Researcher: How does a small helical protein grip a surface where greasy leucines lie among charged side chains? It has to cover the hydrocarbon without stranding the charges. That is the problem posed by this site on ribonuclease VapC from Clostridiales Family XVII. Incertae Sedis.

The target sequence: MAETVHVDANVILRLLLGEPEPQARAAEALFARAARGEFRIRIHPAVLAEVVYVLTSPRVAGLPRRRVTDALRALLTLDGVEVPDLEPTLAALRRFEETSLDWVDCLLLSYGPELPVYTFDEAVIRAGGRTP

The starting minibinder, 68 residues long: GEEEMEAAIDQLMEDFENSGGDQEILKELLKRLQLMLALLVRPSISDKKAEEFKERLEEIREMIEAAQ

This is the structural model for those sequences.
Amino acid sequence: MAETVHVDANVILRLLLGEPEPQARAAEALFARAARGEFRIRIHPAVLAEVVYVLTSPRVAGLPRRRVTDALRALLTLDGVEVPDLEPTLAALRRFEETSLDWVDCLLLSYGPELPVYTFDEAVIRAGGRTP
Amino acid sequence: GEEEMEAAIDQLMEDFENSGGDQEILKELLKRLQLMLALLVRPSISDKKAEEFKERLEEIREMIEAAQ
Repeated sequence: MAETVHVDANVILRLLLGEPEPQARAAEALFARAARGEFRIRIHPAVLAEVVYVLTSPRVAGLPRRRVTDALRALLTLDGVEVPDLEPTLAALRRFEETSLDWVDCLLLSYGPELPVYTFDEAVIRAGGRTP
Repeated sequence: GEEEMEAAIDQLMEDFENSGGDQEILKELLKRLQLMLALLVRPSISDKKAEEFKERLEEIREMIEAAQ
């Protein structure tokens, strides 16, 4: 049985941003080994949230949401890569690119009506959240 | 980098043609194209090249589906 490992946000960011080049190459090799079945890579929701923040924040990388969600959709569906709740996470990526909601709000809303979201944020309420 | 990944994809496409349509090579192509799509956020990759990779991925997926 292949083992399962975590990666931190920096490993994912080196892979996606391509710099510094030695770390980017190491990250590429790590993910390629997982795709070949040597082990599985589990991406923790907190790690994913940090990656989304870094890539889209104007103070950091400032990338358009669609570029980020295209890349993350491909990453999360690679052989050897897993997230705890793939379908809600993929739905959250779609919500994130189509709205201005923050990532965590998109994720919470994407678990469906059987897991309602309580919030004080008016934009999240309009998107289906509930006032406490 | 990106250039090395493109060269690997080109080699796999040639191997696929030379094999007469080996489905295991096609699956490896899909895995490599999916990884390249994850690299779309890199500043060195233009929107045009990113769209080209998406189109190549779709073509490979269609070839896999047609072979089933």

Modeller: Every structure and effect here is computed, and none rests on a binding measurement. Initially, binder helix 2 lies against target Leu15, Leu16, Leu75 and Leu78. In the following loop, binder Arg42 forms a salt bridge with target Glu28. On helix 3, binder Asp47 and Lys54 pair with target Arg67 and Asp70, respectively.

Researcher: What happens with G1A, L37E and A38K together?

Modeller: They are predicted to be neutral, so the starting design remains the incumbent, the best so far. The binder sits differently. Its residue 38 trades packing against target Leu75 for Leu78 and a hydrogen bond to Thr77. Binder Glu37 finds no lasting partner, and the N-terminus still only grazes the target.

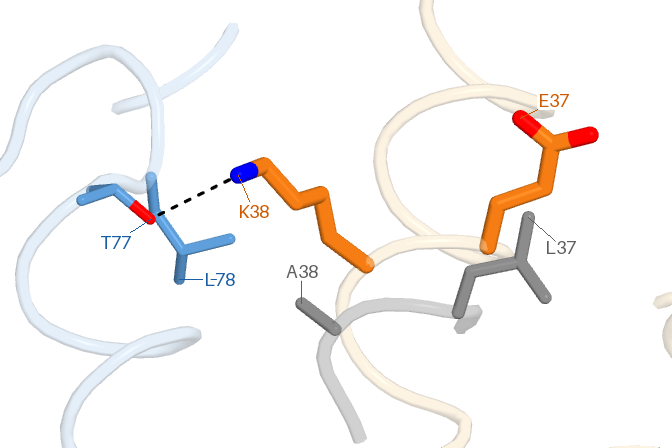
A38K and L37E near target Thr77 and Leu78, with the old binder laid onto the new pose, old side chains gray, new ones orange and target residues blue. Each close-up shows one of several predicted models, with close polar atoms joined by dashes; some don't hold up in repeat predictions, and the text doesn't count them.

Researcher: And L37I with V41T, both on helix 2?

Modeller: This pair is expected to enhance affinity and becomes the incumbent. Binder Ile37 rests against target Ala74, which leucine only brushed. Binder Thr41 keeps valine's contacts, reaches target Ala71 and hydrogen-bonds to the backbone of target Leu16. Binder Gln34 also gains a bond to the backbone of target Ala74. Either mutation, or both, could be responsible.

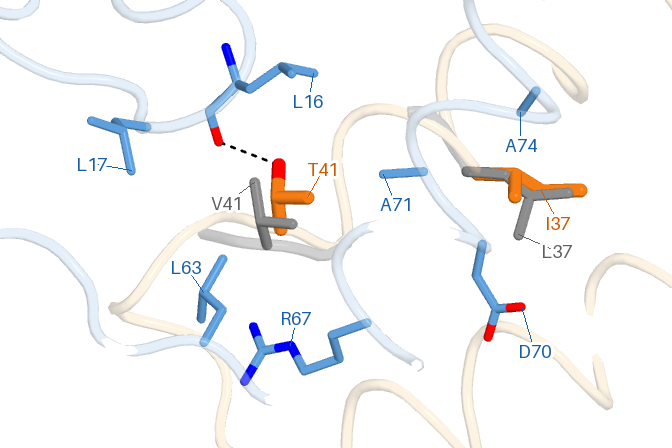
V41T and L37I with target Leu16, Leu63, Ala71 and Ala74.

Researcher: What does T41V alone do?

Modeller: It is predicted to impair binding severely. Valine has threonine's shape but no hydroxyl, so the bond to target Leu16 disappears, and binder Gln34 lets go of target Ala74 and Leu78. In this background, the hydroxyl seems to help seat the helix.

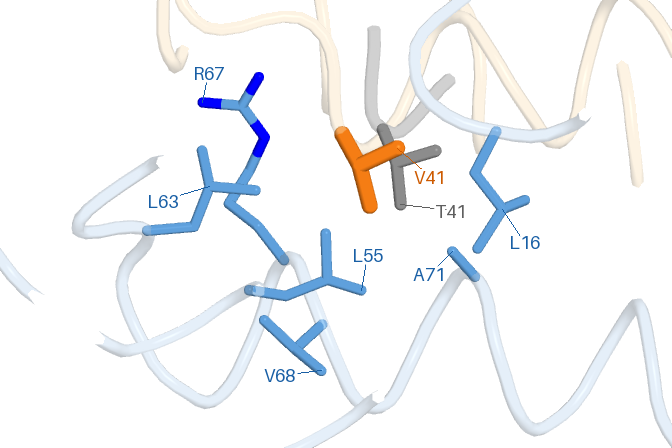
T41V among target Leu16, Leu63 and Ala71.

Researcher: How about A50L, on helix 3?

Modeller: That mutant is expected to be a far weaker binder. Binder Ala50 lies against target Arg67, and with leucine no reliable complex emerges. The larger side chain may crowd that arginine.

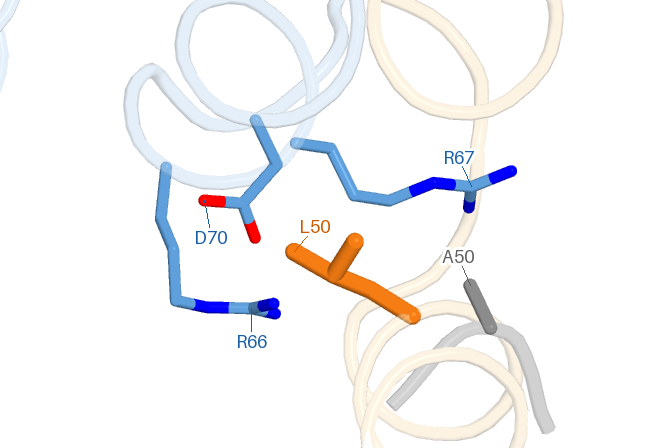
A50L laid onto the earlier design's pose, beside target Arg66, Arg67 and Asp70.

Researcher: Suppose helix 3 swaps charges, with E51K and K54E?

Modeller: The swap is predicted to be highly damaging, leaving the binder's placement uncertain. It removes binder Glu51's like-charge encounter with target Asp70, but also turns Asp70's salt-bridge partner, binder Lys54, into an acid. That cost plausibly dominates, though neither mutation is isolated.

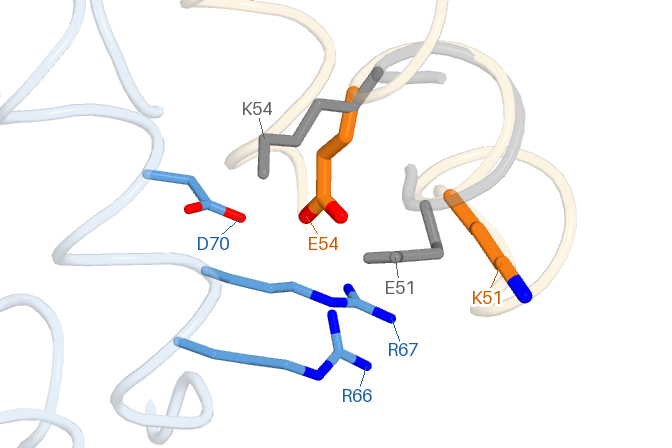
K54E and E51K near target Arg66, Arg67 and Asp70.

Researcher: What of L35S and I37P, on helix 2?

Modeller: They are predicted to be strongly deleterious. The original side chains cover target Leu78 and Ala74, whereas the mutant has no convincing bound arrangement. Serine offers little nonpolar surface and proline disrupts helices, so both could contribute.

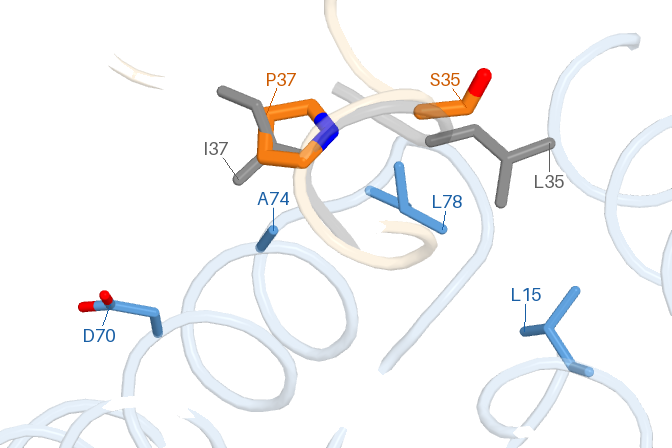
I37P and L35S with target Leu15, Ala74 and Leu78.

Researcher: And Q23L with I37L?

Modeller: These are expected to reduce affinity. Binder position 23, early in helix 2, makes no stable contact either way. Binder Leu37 merely skims target Ala74, binder Gln34 loses its hold there, and binder Thr41 leaves target Ala71. That suggests position 37 is the cause.

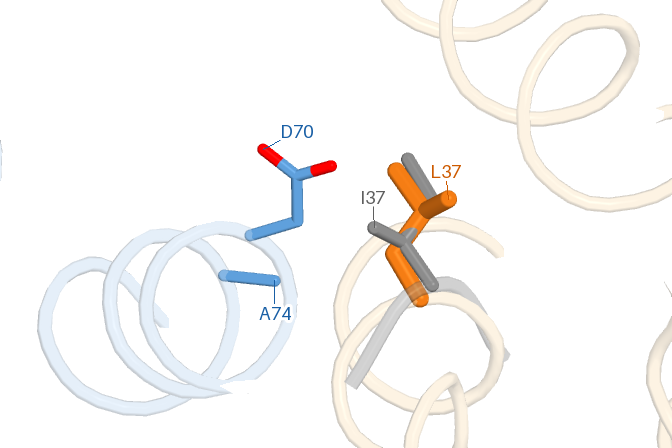
I37L beside target Asp70 and Ala74.

Researcher: What comes of D47E, on helix 3?

Modeller: It is predicted to improve binding and is carried forward. Either acid touches target Pro64 and pairs with target Arg67. Glutamate's extra methylene may allow a more relaxed salt bridge, but the contacts don't explain the gain: some packing by binder Thr41 and Ala50 is actually lost.

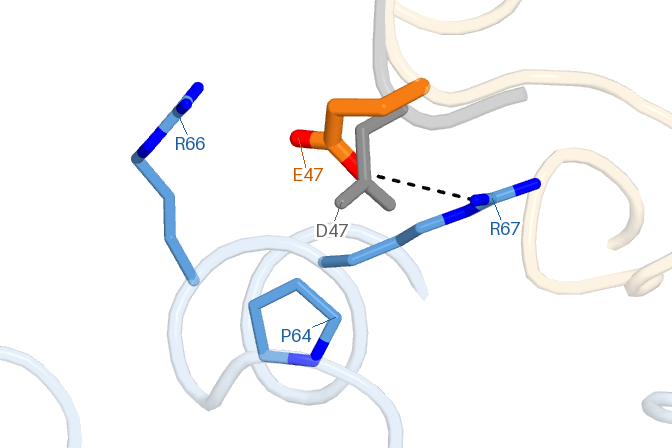
D47E with target Pro64, Arg66 and Arg67.

Researcher: How do Q34N, I37L and T41V compare with that incumbent?

Modeller: They are predicted to be tolerated, with no gain, so the incumbent stays. The shorter binder Asn34 loses glutamine's hydrogen bonds to target Ala74 and Thr77, and binder Leu37 hardly reaches Ala74. Binder Val41 gives up the bond to target Leu16 but adds packing against target Arg67. The contacts leave it unclear why these losses cost so little.

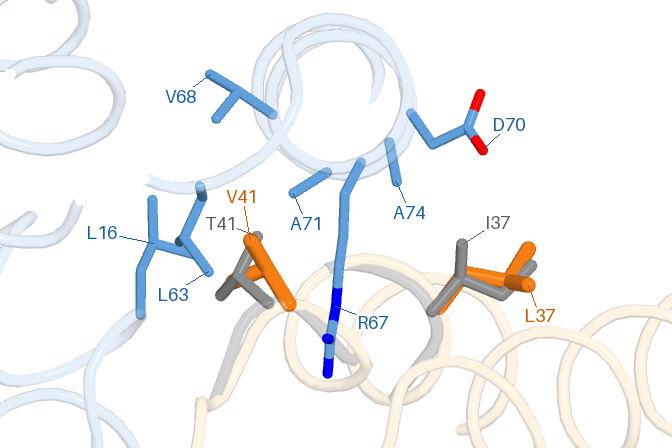
T41V and I37L among target Leu16, Arg67, Ala71 and Ala74.

Researcher: What about L39F, L40V and K54Y?

Modeller: Together they are expected to reduce affinity sharply, and no dependable pose remains. In the incumbent, binder Leu39 touches target Leu15 and Glu28, and binder Leu40's backbone bonds to target Arg67. Added bulk or branching might disturb these, while tyrosine cannot replace the salt bridge to target Asp70.

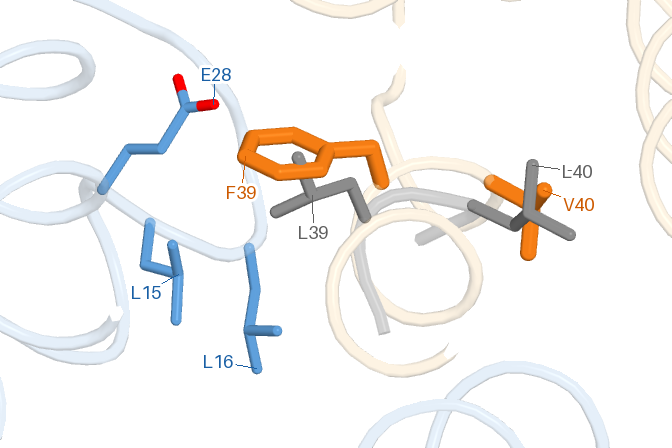
L39F and L40V near target Leu15, Leu16 and Glu28.

Researcher: And L39K with T41V?

Modeller: A much weaker binder is expected. Binder Lys39 gains a salt bridge to target Glu28 but leaves Leu15, and binder Val41 loses the bond to target Leu16. Further along the helix, binder Lys31 and Gln34 lose their bonds to the target backbone at Ala35 and Ala74. The new charge pair apparently cannot compensate.

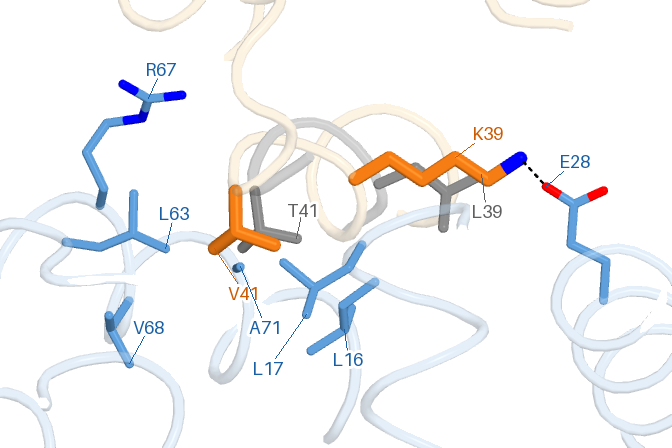
T41V and L39K with target Leu16, Glu28 and Leu63.

Researcher: How does Q34E with K54M fare?

Modeller: It is predicted to impair binding greatly, with no trustworthy complex. Glutamate cannot donate the hydrogen bonds that binder Gln34 gives the backbone of target Ala74 and Thr77, and methionine has no charge to offer target Asp70. Either loss might suffice.

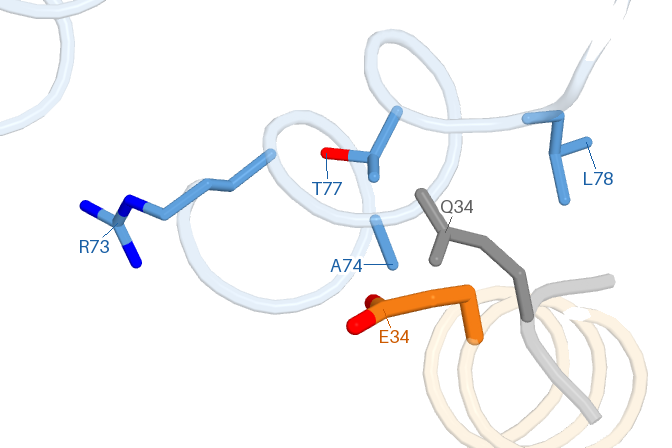
Q34E beside target Ala74, Thr77 and Leu78.

Researcher: What if I37M accompanies K54E?

Modeller: That is predicted to be very damaging, and the binder cannot be placed with confidence. Flexible methionine replaces the branched side chain on target Ala74, while an acid replaces the partner of target Asp70. Repulsion is a likely contributor.

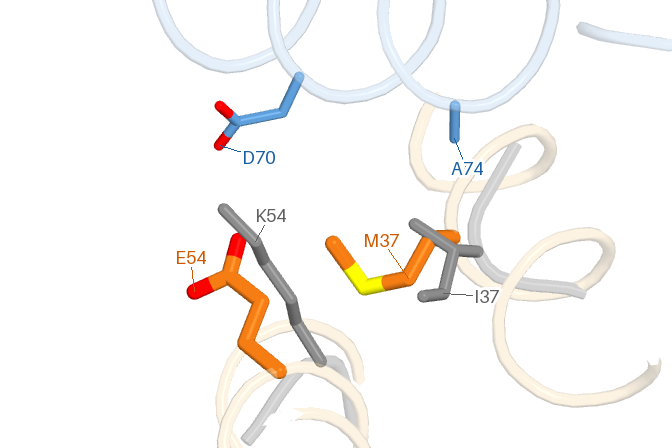
I37M and K54E with target Asp70 and Ala74.

Researcher: And two tyrosines, L40Y and A50Y?

Modeller: They are predicted to be severely deleterious. Binder Leu40 bonds to target Arg67 through its backbone, and binder Ala50 just grazes the same residue. No clear pose survives, perhaps because there is little room for rings around that arginine.

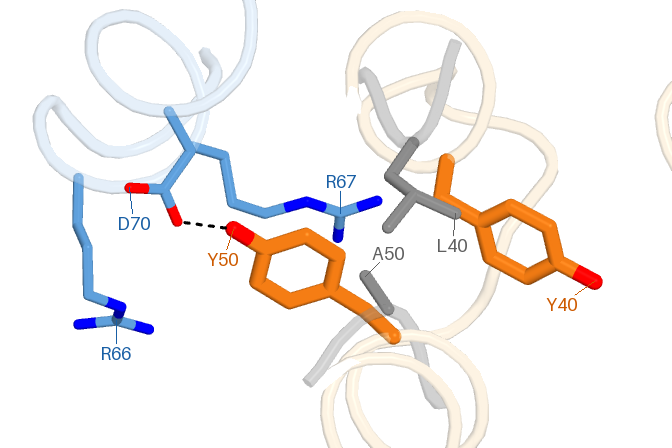
A50Y and L40Y near target Arg66, Arg67 and Asp70.

Researcher: What do E4D, on helix 1, and R42Q, in the loop, do?

Modeller: The mutant is expected to be a weaker binder. Binder position 4 has no persistent contact before or after. Binder Gln42 preserves arginine's main-chain bonds but loses the salt bridge to target Glu28 and the bond to the backbone of target Leu15, which probably explains the decline.

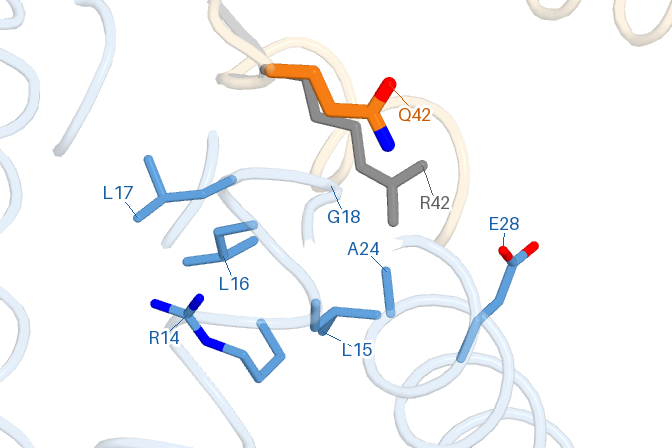
R42Q among target Leu15, Leu16, Leu17, Gly18 and Glu28.

Researcher: How about L35Y, I45M and E51D?

Modeller: Affinity is expected to fall steeply, and the bound arrangement is unresolved. In the incumbent, binder Leu35 sits against target Leu15, binder Ile45's backbone bonds to target Arg67, and binder Glu51 has no regular partner. Tyrosine may fit poorly or methionine may shift the loop; their effects can't be separated.

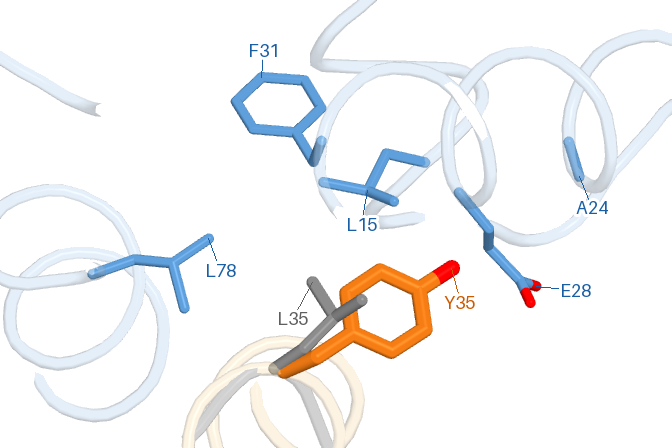
L35Y laid onto the earlier design's pose, with target Leu15, Glu28 and Leu78.

Researcher: What does I37L do by itself?

Modeller: It is predicted to be strongly damaging. Isoleucine's contact with target Ala74 gives way to no credible pose at all. Yet this mutation is tolerated alongside Q34N and T41V, so leucine's fit seems to depend on its neighbours.

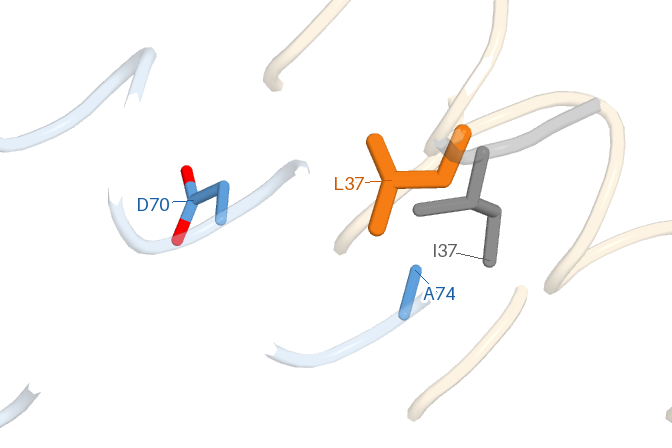
I37L near target Asp70 and Ala74.

Researcher: And L39K by itself?

Modeller: It is predicted to be neutral and isn't kept. Binder Lys39 still touches target Leu15 and adds a salt bridge to target Glu28, but binder Arg42 loses its own bridge to that acid. The exchange may simply cancel out.

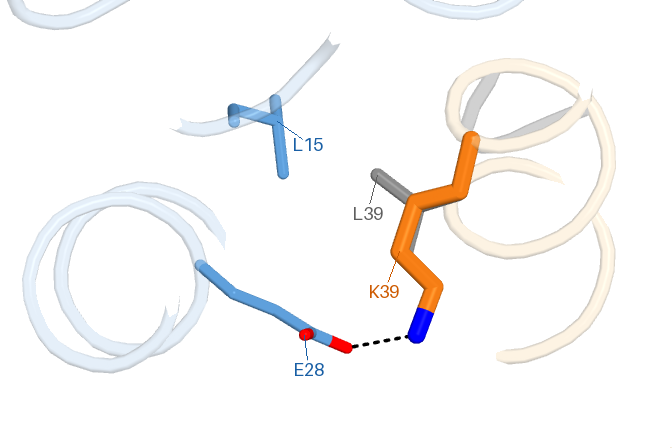
L39K with target Leu15 and Glu28.

Researcher: What about I37L, L39K and T41V together?

Modeller: The combination is predicted to be beneficial and becomes the incumbent. Binder Leu37 only brushes target Ala71 and Ala74, and binder Lys39 exchanges packing for a salt bridge to target Glu28. Binder Val41 loses threonine's hydrogen bond but nestles among target Leu16, Arg67, Val68 and Ala71, while binder Arg42 gains a bond to the backbone of target Leu16. None of these mutations helps where it appears alone, so they seem to act cooperatively.

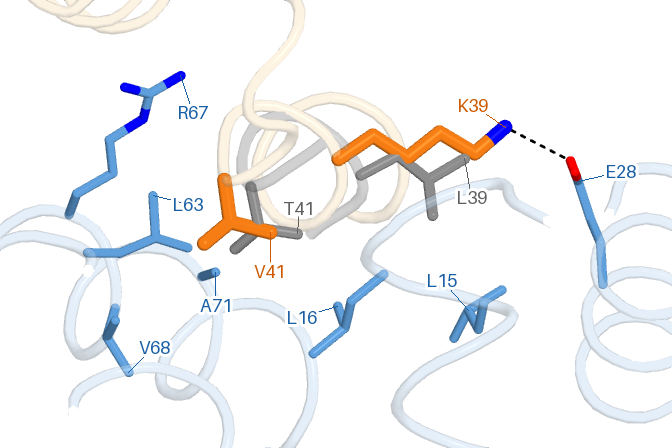
T41V and L39K among target Leu16, Glu28, Arg67, Val68 and Ala71.

Researcher: Which design comes out best overall?

Modeller: That last mutant, which is expected to be a far stronger binder than the starting design. Positions 37 and 41 have reverted, leaving only L39K and D47E as net changes.

Its sequence: GEEEMEAAIDQLMEDFENSGGDQEILKELLKRLQLMLAKLVRPSISEKKAEEFKERLEEIREMIEAAQ

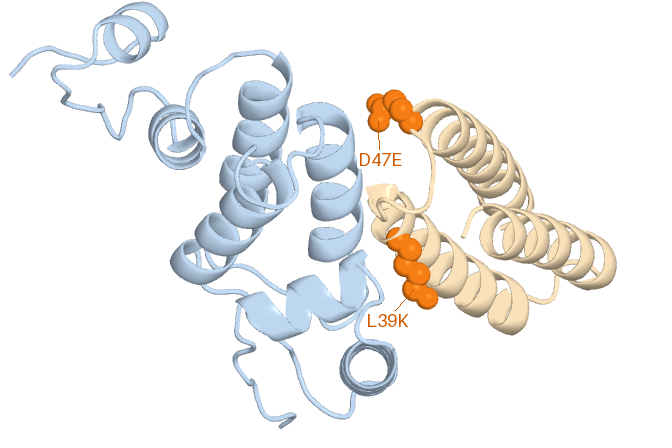
The whole final complex, with the target pale blue, the binder pale orange and the side chains changed by L39K and D47E as orange spheres.

Researcher: So what does this target want from a binder?

Modeller: The predictions favor a nonpolar centre flanked by complementary charges. Binder Leu35 covers target Leu15, a compact branched residue at binder position 41 meets target Leu16 and Ala71, and binder Gln34 hydrogen-bonds to target Ala74 and Thr77. Binder positions 37 and 41 are best chosen together: leucine with valine, or isoleucine with threonine. Every mutant with a mixed pair is predicted to lose ground.

Around that centre, they favor binder Glu47 for target Arg67, binder Lys54 for target Asp70 and, given suitable neighbours, binder Lys39 for target Glu28. Binder Arg42 ties the loop to the target backbone, while the binder's main chain at 40, 42 and 45 holds target Arg67.

They disfavor bulk at binder position 50, beside that arginine. With less certainty, because these mutations come in groups, they also argue against removing the positive charge at binder position 42 or 54, putting an acid at 34, or placing proline or aromatic rings along the contacting stretch of helix 2.